# Editing a minibinder against a bacterial SCP2 domain-containing protein

The target is a bacterial SCP2 domain-containing protein.

Target sequence: MNKDDLAAKLKEMYPEITQHDLSLELEFKADKDYWVVKLSKGDHLMHTLLDQKDATACIEGTQCVYLGVQIGQFVKNFEYYA

Starting binder sequence: RSRSEQVAINAINQVRPGASAERVAKVFRAAGVDLRELRRDAREQVDIFKDAGLLDDETERRARRTFREAFRILQ

The predicted pose of the binder on its target:
Amino acid sequence: MNKDDLAAKLKEMYPEITQHDLSLELEFKADKDYWVVKLSKGDHLMHTLLDQKDATACIEGTQCVYLGVQIGQFVKNFEYYA
Amino acid sequence: RSRSEQVAINAINQVRPGASAERVAKVFRAAGVDLRELRRDAREQVDIFKDAGLLDDETERRARRTFREAFRILQ
């Protein structure tokens, strides 16, 4: 799976990313076998980790990792701590 | 990643903007995961984030202090 396919799938599964104008960046850490998922808006930043098994399950099914909760908290936090 | 690991990662991302130990303790209690496992995973995920360059020194210190206090609240 490449970066562009994963980014497109994440935005499809979590429309909040586009709805809140979040920047999504992905980096695969080949030596660790996971993706670093970075979401940002202005000075606000969060990271999460998506191992290869979770990434594969996301592409092949309707269930992506615990990311939806993390995105919701991120949006609430930067509005709260703005 | 296990549910416990994901809860730990979420808490790191809440400490970054300034979540208190009381807020983190409430999140940990509500998560419904084994607190011994979560305590271990919380320490490990901070280590992983720091080693990956995702936390500066100040945020790392705040996270470790906040987690220590949160688990004290949960005792």
């Amino acid at each position: 799976m490449n970066k562009d396919d994963l980014a497109a799938k994440l935005k499809e599964m979590y429309p909040e990313i586009t709805q809140h104008d979040l920047s999504l960046e992905l980096e695969f850490k080949a030596d660790k076998d996971y993706w670093v998922v970075k979401l940002s808006k202005g000075d606000h930043l969060m990271h999460t980790l998506l191992d290869q098994k979770d990434a594969t399950a996301c592409i092949e099914g309707t269930q992506c990792v615990y990311l939806g909760v993390q995105i919701g908290q991120f949006v609430k936090n930067f509005e709260y701590y703005a | 990643r296990s549910r416990s690991e994901q809860v730990a990662i979420n808490a790191i991302n809440q400490v970054r903007p300034g979540a208190s130990a009381e807020r983190v303790a409430k999140v940990f209690r509500a998560a419904g995961v084994d607190l011994r496992e979560l305590r271990r995973d919380a320490r490990e995920q901070v280590d992983i984030f720091k080693d990956a360059g995702l936390l500066d020194d100040e945020t790392e210190r705040r996270a470790r202090r906040t987690f220590r206090e949160a688990f004290r609240i949960l005792q």

All structures here are predicted, and every binding outcome is computed from them rather than measured.

## p.Gln14His

What does p.Gln14His do to predicted affinity, with the starting binder as the reference?

Prediction: It lowers it. Binder Gln14, in helix 1, only grazes target Gln73 and Asn77. The mutant has no reliable placement on the target, and such light contacts do not explain why histidine fares worse.

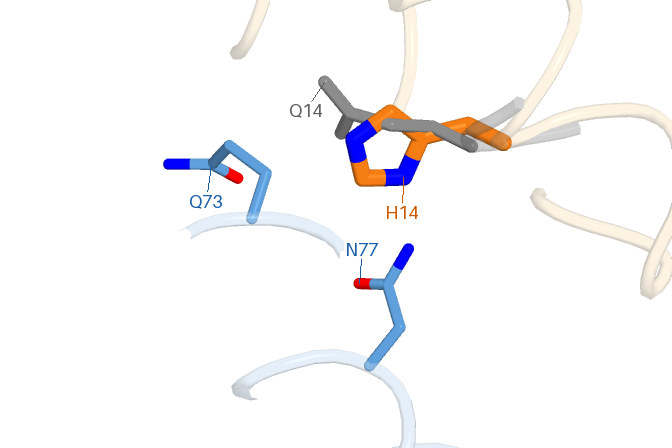
Close-up of p.Gln14His, with the old side chain in gray, the new one in orange, and target Gln73 and Asn77 in blue. Dashes in these pictures mark polar contacts in a single prediction; the text follows the consensus of the predictions, so the two can differ.

## p.Pro17His

Is the p.Pro17His mutant expected to gain or lose affinity?

Prediction: It is likely to lose affinity. Binder Pro17 sits in the loop after helix 1 and rests against target Tyr81. The mutant's position is uncertain, but proline stacks well on aromatic rings and restrains the backbone, a combination that histidine may not reproduce.

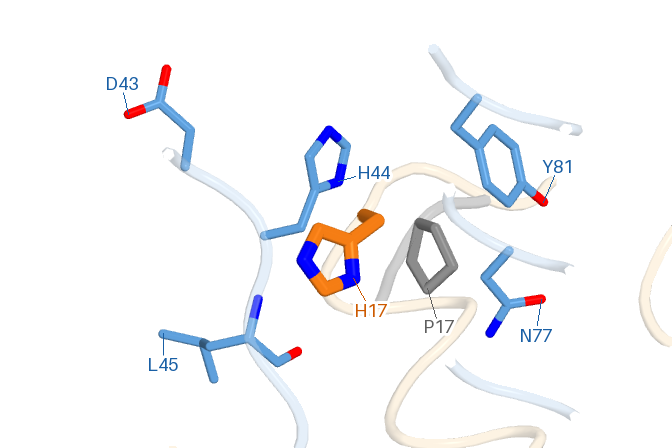
Binder edit p.Pro17His beside target Leu45, Asn77 and Tyr81.

## p.Asn10Glu

True or false: is p.Asn10Glu predicted to cost the binder some of its binding?

Prediction: True, much of it is lost. Binder Asn10, in helix 1, lies against target Gln70. No dependable complex emerges with glutamate, whose extra length and negative charge may fit poorly where neutral amides meet.

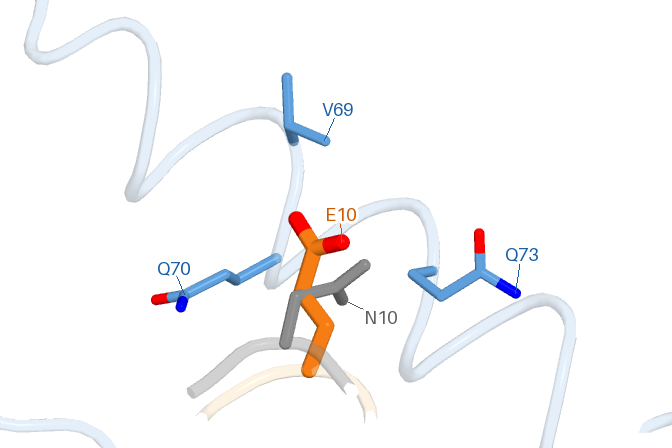
Binder edit p.Asn10Glu with target Val69, Gln70 and Gln73.

## p.Pro17Tyr

What does p.Pro17Tyr do to modelled affinity?

Prediction: It lowers it sharply. The binder's loop proline, which meets target Tyr81, gives way to a large aromatic side chain, and the mutant cannot be placed with confidence. Histidine also does poorly here, suggesting that proline's compactness or rigidity matters more than simply having a ring.

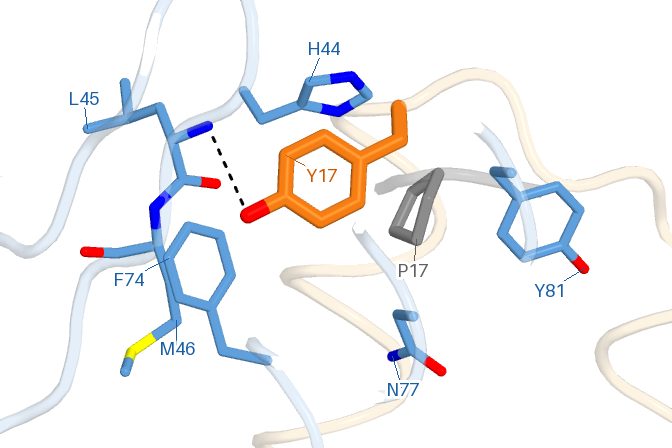
Binder edit p.Pro17Tyr near target Leu45, Phe74 and Tyr81.

## p.Asn10Ser

Should the p.Asn10Ser mutant gain or lose predicted affinity?

Prediction: It is likely to lose affinity. Serine is polar but may be too short to meet target Gln70 as binder Asn10 does, although the mutant's own contacts are unresolved. Together with the glutamate result, this suggests that polarity alone is insufficient here.

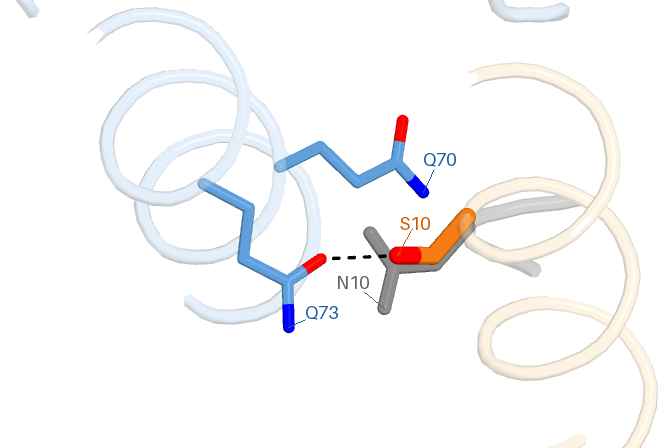
Binder edit p.Asn10Ser with target Gln70 and Gln73.

## p.Gly18Gln

True or false: would p.Gly18Gln weaken modelled binding?

Prediction: True, and by a wide margin. Binder Gly18 only brushes target Tyr81, and the mutant finds no convincing bound position, so contacts do not explain the loss. Glycine allows backbone angles that other residues resist, and the loop may need them.

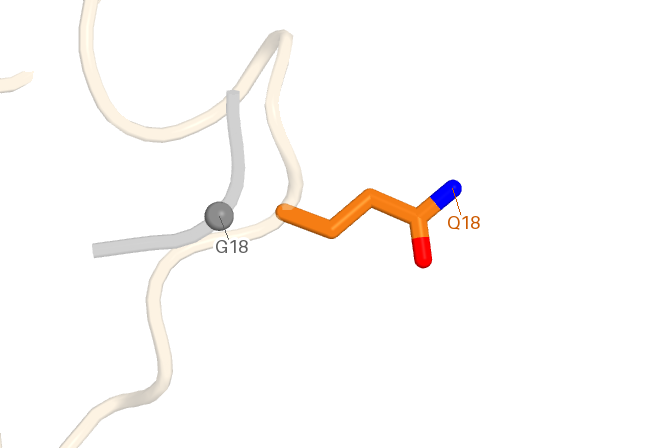
Binder edit p.Gly18Gln, with no target residue close enough to be drawn.

## p.Arg16Leu

How does p.Arg16Leu change computed affinity?

Prediction: It lowers it greatly. Binder Arg16, in helix 1, lies along target Leu45 and hydrogen bonds to target His47, both strand residues. Leucine's side chain cannot form that bond, which may contribute, but the mutant's placement is too uncertain to show the cause.

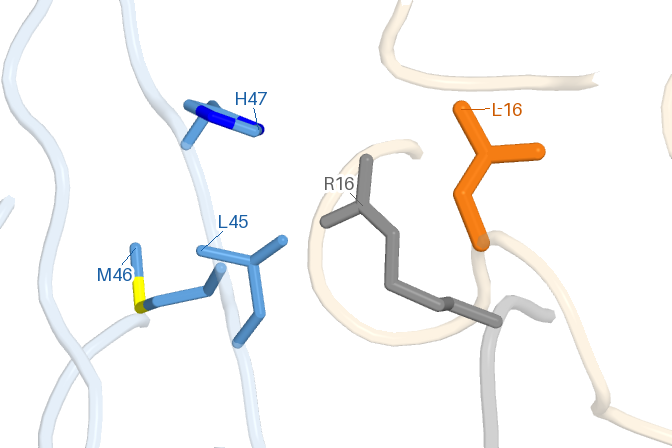
Binder edit p.Arg16Leu, laid onto the reference's pose, beside target Leu45, Met46 and His47.

## p.Ile9Tyr and p.Arg16Ile

Is a mutant with p.Ile9Tyr and p.Arg16Ile expected to gain or lose affinity?

Prediction: It is likely to lose a great deal. In the reference, binder Ile9 meets target Thr48, on the strand that binder Arg16 also engages. No reliable complex results. Tyrosine may crowd the strand, and isoleucine cannot make arginine's bond to target His47, but the effects cannot be separated.

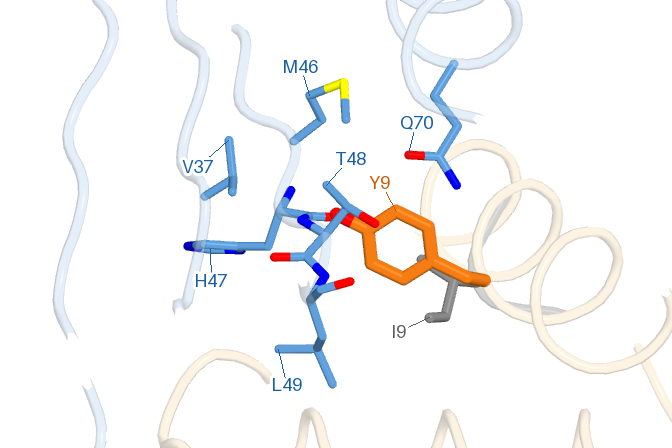
Binder edit p.Ile9Tyr, laid onto the reference's pose, near target His47, Thr48 and Leu49.

## p.Arg1Pro and p.Lys26Ala

True or false: would p.Arg1Pro with p.Lys26Ala cost the binder predicted binding?

Prediction: False; binding is about the same. Binder Arg1 touches target Leu49 and makes a backbone hydrogen bond to target Asp54, whereas proline only skims Asp54. Binder position 26, in helix 2, has no lasting target contact with either side chain. The terminal contacts appear dispensable in this design, and the starting binder remains the reference.

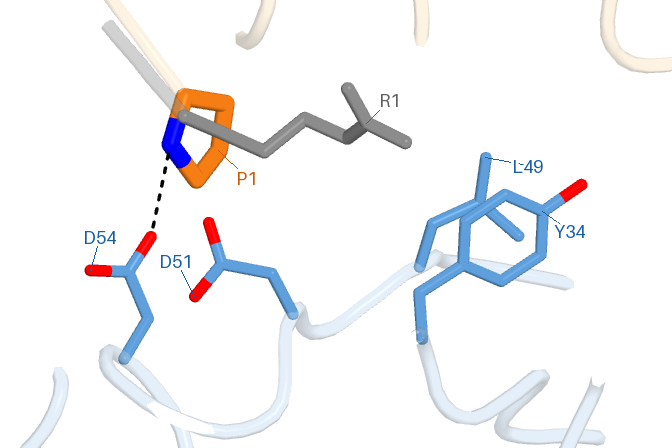
Binder edit p.Arg1Pro with target Tyr34, Leu49, Asp51 and Asp54.

## p.Gln6Tyr and p.Gln14His

What do p.Gln6Tyr and p.Gln14His together do to predicted affinity?

Prediction: They raise it greatly. Binder Gln6, in helix 1, touches target Tyr66 and hydrogen bonds to target Gln70. Tyrosine instead bonds to target Asp54 while lying against target Val65 and Tyr66, a loop surface plausibly suited to a broad ring. Binder His14 now touches and hydrogen bonds to target Gln73, and binder Arg1 gains a salt bridge with target Asp51.

Since p.Gln14His alone fares worse, the gain probably depends on the tyrosine, though the two may cooperate. This mutant becomes the reference, carrying both edits forward.

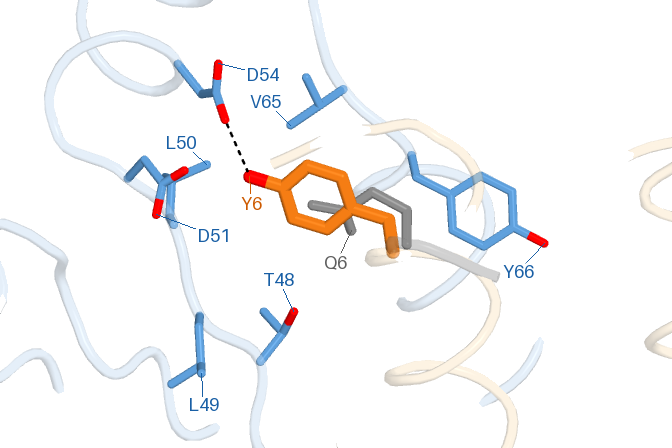
Binder edit p.Gln6Tyr among target Asp54, Val65 and Tyr66.

## p.Arg1Lys and p.Arg16Val

Does a mutant with p.Arg1Lys and p.Arg16Val stand to gain or lose modelled affinity?

Prediction: Likely neither; affinity probably holds. Binder Lys1 keeps the positive charge, the salt bridge with target Asp51 and the contact with target Leu49. Binder Val16 gives up arginine's contacts with target Leu45 and His47.

Elsewhere, binder Tyr6 reaches target Gln70, binder Asn13 reaches target Phe74, and binder His14 leaves target Gln73 to hydrogen bond with target Tyr81. These shifts may compensate, so binder Arg16 is not required in every setting. Neither edit is kept.

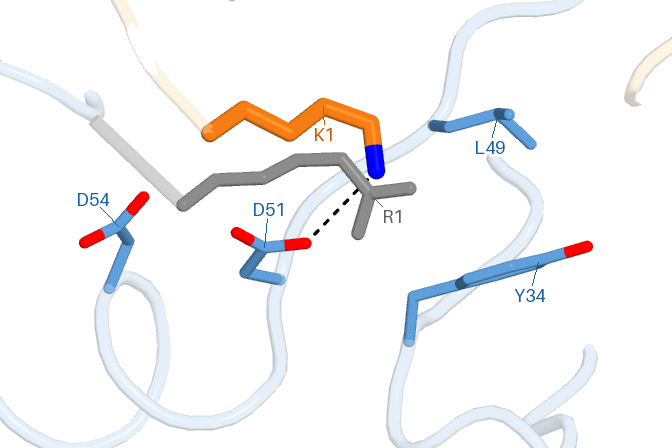
Binder edit p.Arg1Lys with target Tyr34, Leu49, Asp51 and Asp54.

## p.Arg16Asn

True or false: is p.Arg16Asn expected to weaken binding?

Prediction: True, the loss is large. The mutant has no trustworthy bound position. Asparagine can form hydrogen bonds, but it probably lacks the reach that lets binder Arg16 both cover target Leu45 and bond to target His47.

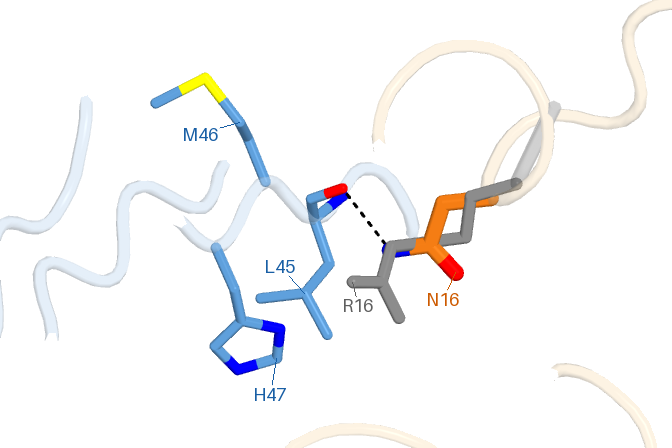
Binder edit p.Arg16Asn beside target Leu45, Met46 and His47.

## p.Tyr6Ile and p.Leu54Tyr

How do p.Tyr6Ile and p.Leu54Tyr affect computed affinity?

Prediction: They lower it steeply. Isoleucine lacks the ring and hydroxyl of binder Tyr6, which engages target Asp54, Val65 and Tyr66. Binder Leu54, in a loop near target His47, becomes bulkier and may crowd that strand. The mutant cannot be reliably placed, and either edit could be responsible.

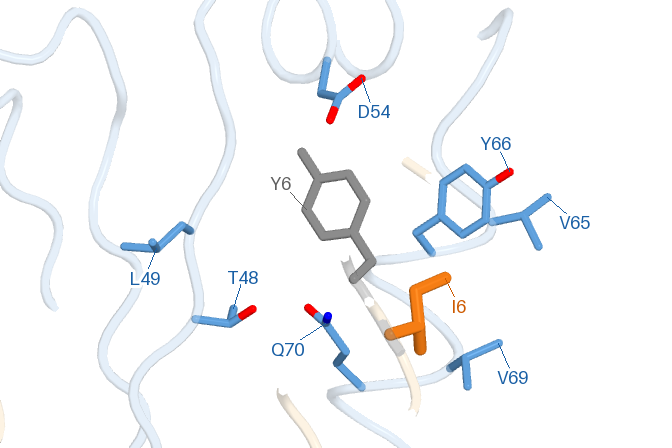
Binder edit p.Tyr6Ile near target Asp54, Val65 and Tyr66.

## p.Ile9Val and p.Arg16Val

Is a mutant with p.Ile9Val and p.Arg16Val predicted to gain or lose affinity?

Prediction: It is likely to lose heavily. Binder Ile9 sits against target Thr48 and Leu49, and binder Arg16 against target Leu45 and His47. With both shortened, no convincing complex forms. Because p.Arg16Val is tolerated alongside p.Arg1Lys, suspicion falls on p.Ile9Val or on loosening both sites at once, though neither edit is isolated.

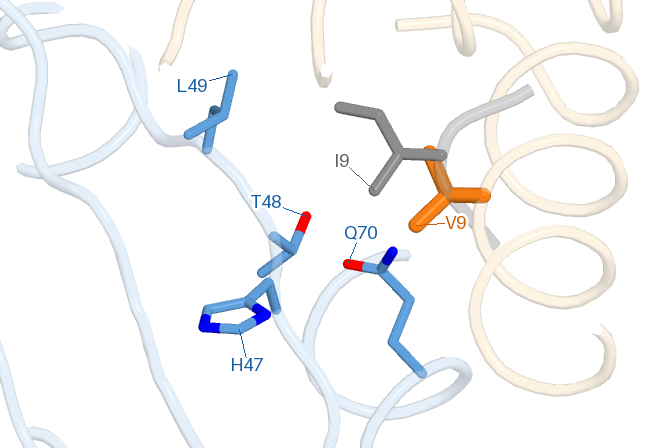
Binder edit p.Ile9Val with target His47, Thr48, Leu49 and Gln70.

## p.Ala52Leu

True or false: would p.Ala52Leu cost the binder some modelled binding?

Prediction: False; it gains binding. Binder Ala52, in helix 3, scarcely reaches target Tyr34. Leucine settles against target Tyr34 and Leu49, and binder Arg1 also gains contact with that tyrosine. The larger nonpolar side chain probably covers hydrophobic strand surface that alanine leaves open. The edit is kept, and this mutant becomes the reference.

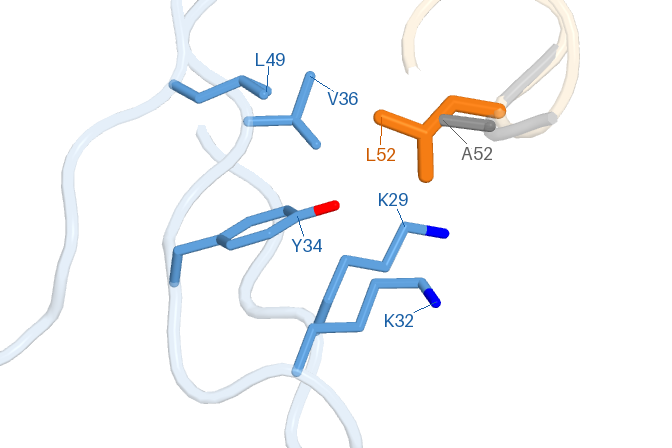
Binder edit p.Ala52Leu beside target Tyr34, Val36 and Leu49.

## p.Asn10His and p.Arg16Met

What do p.Asn10His and p.Arg16Met do to predicted affinity?

Prediction: They lower it greatly. In this reference, binder Asn10 touches target Tyr66 and Gln70 and hydrogen bonds to target Gln73; histidine engages only Gln73. Binder Met16 merely grazes target His47, losing the hydrogen bond and the contact with target Leu45.

Binder Arg1 also loses its salt bridge and backbone bond to target Asp51, and binder Tyr6 leaves target Val65. New contacts from binder Leu52 to target Lys29 and Val36 apparently do not offset these losses, which cannot be assigned to one edit.

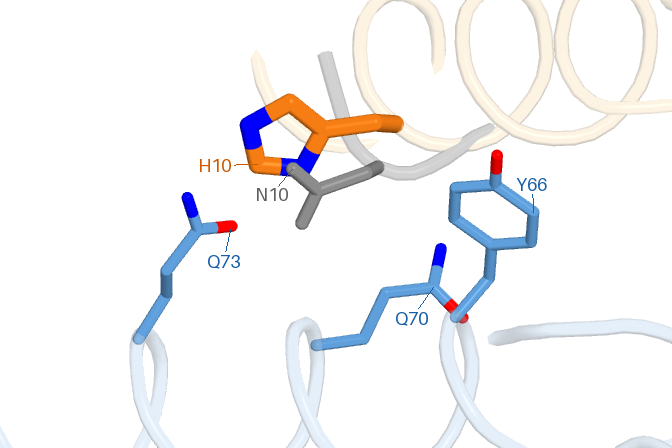
Binder edit p.Asn10His with target Tyr66, Gln70 and Gln73.

## p.Arg1Pro and p.Arg23Tyr

Should a mutant with p.Arg1Pro and p.Arg23Tyr gain or lose computed affinity?

Prediction: It is likely to lose a great deal. Binder Pro1 still touches target Asp51 but loses the salt bridge, the backbone bond and contact with target Tyr34 and Leu49. Binder Arg23, in helix 2, rests on target Tyr80, whereas tyrosine only brushes target Gln73 and Tyr81.

Binder Tyr6 and Leu52 find new partners, but helix 1 loses packing against target Val65 and Tyr66. Proline may cost more here than in the starting binder, which has no such salt bridge to lose, but p.Arg23Tyr could also be responsible.

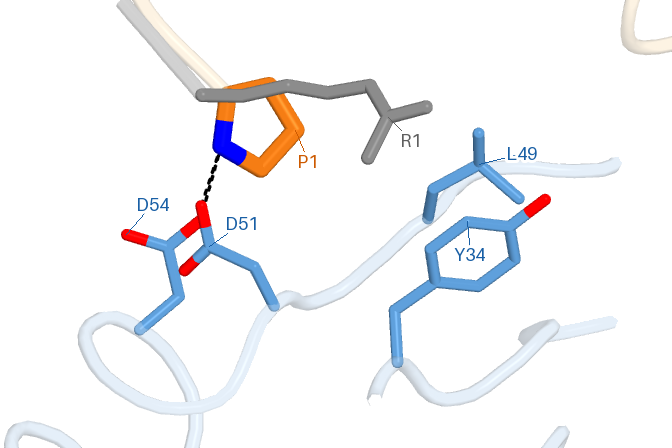
Binder edit p.Arg1Pro near target Tyr34, Leu49, Asp51 and Asp54.

## p.Tyr6Gln and p.Gly18Asn

True or false: are p.Tyr6Gln and p.Gly18Asn together predicted to weaken binding?

Prediction: True, much binding is lost. Binder Gln6 keeps contact with target Tyr66 but not Asp54 or Val65, and binder Asn18 lacks even glycine's light touch on target Tyr81. Binder Val7 and Asn10 also leave target Tyr66, although binder Arg23 gains a hydrogen bond to target Tyr81. Earlier mutants suggest that both edited positions matter, so both may contribute.

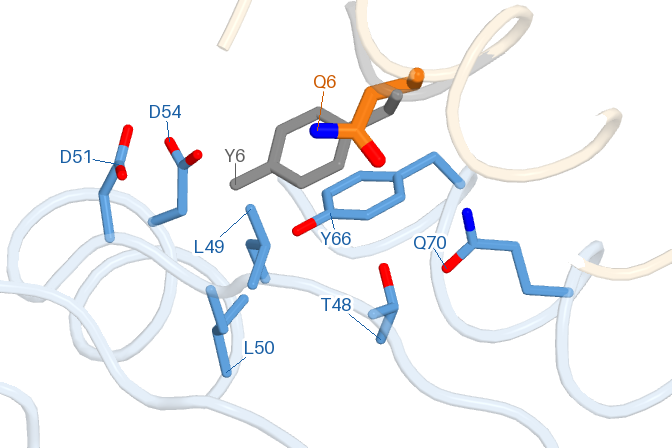
Binder edit p.Tyr6Gln with target Asp54, Tyr66 and Gln70.

## p.Arg23Leu

What does p.Arg23Leu do to modelled affinity?

Prediction: It lowers it. Leucine loses binder Arg23's contact with target Tyr80 and only skims target Tyr81. Binder Val7 and Asn10 come away from target Tyr66, and binder His14 no longer packs against target Gln73. Arginine's length and flat, charged tip may suit the aromatic ring and help keep helix 1 seated. The reference is unchanged.

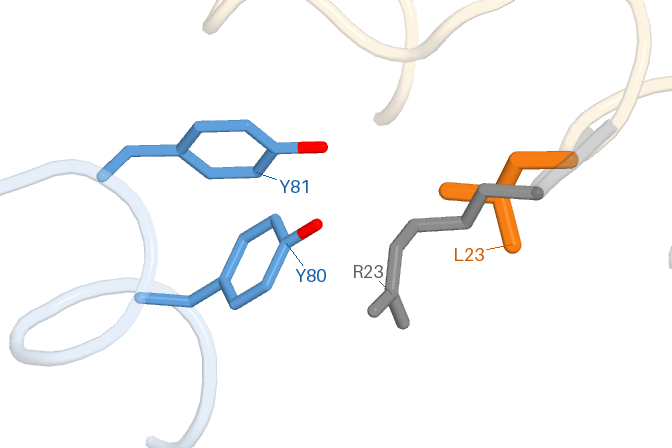
Binder edit p.Arg23Leu beside target Tyr80 and Tyr81.

## What does this target want from a binder?

The best design carries p.Gln6Tyr, p.Gln14His and p.Ala52Leu. It is predicted to bind far better than the starting binder, and its interface is modelled with confidence.

Final binder sequence: RSRSEYVAINAINHVRPGASAERVAKVFRAAGVDLRELRRDAREQVDIFKDLGLLDDETERRARRTFREAFRILQ

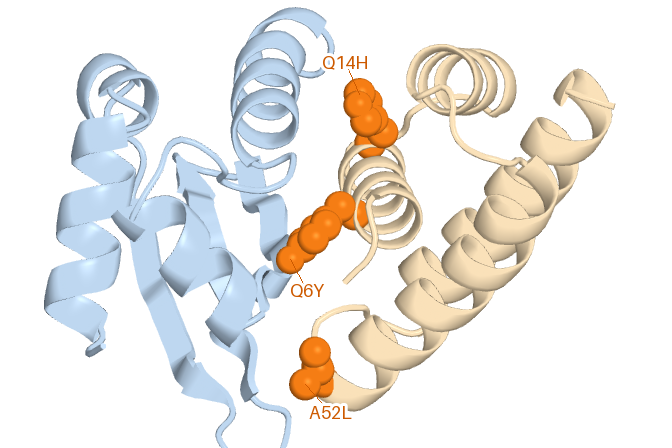
The whole final complex, with the target in pale blue, the binder in pale orange and side chains that differ from the start as orange spheres.

The predictions favor an interface carried mainly by binder helix 1. Position 6 does best as tyrosine, which combines packing against target Val65 and Tyr66 with a hydrogen bond to target Asp54. Binder Ile9 supplies a nonpolar fit to target Thr48 and Leu49, and binder Asn10 a small neutral amide among target Tyr66, Gln70 and Gln73. Binder His14 is favored in company with Tyr6, but not alone. The long binder Arg16 is the safest choice beside target Leu45 and His47, though valine is tolerated in one pairing. Binder Asn13 bonds to the backbone of target His47, but no mutant tests it.

Around that helix, the predictions favor a positive residue at binder position 1 beside target Asp51, leucine at position 52 against target Tyr34 and Leu49, and arginine at position 23 on target Tyr80. They argue against replacing the binder's Pro17 or Gly18 with larger residues, putting glutamate or serine at position 10, or shortening positions 9 and 16 together.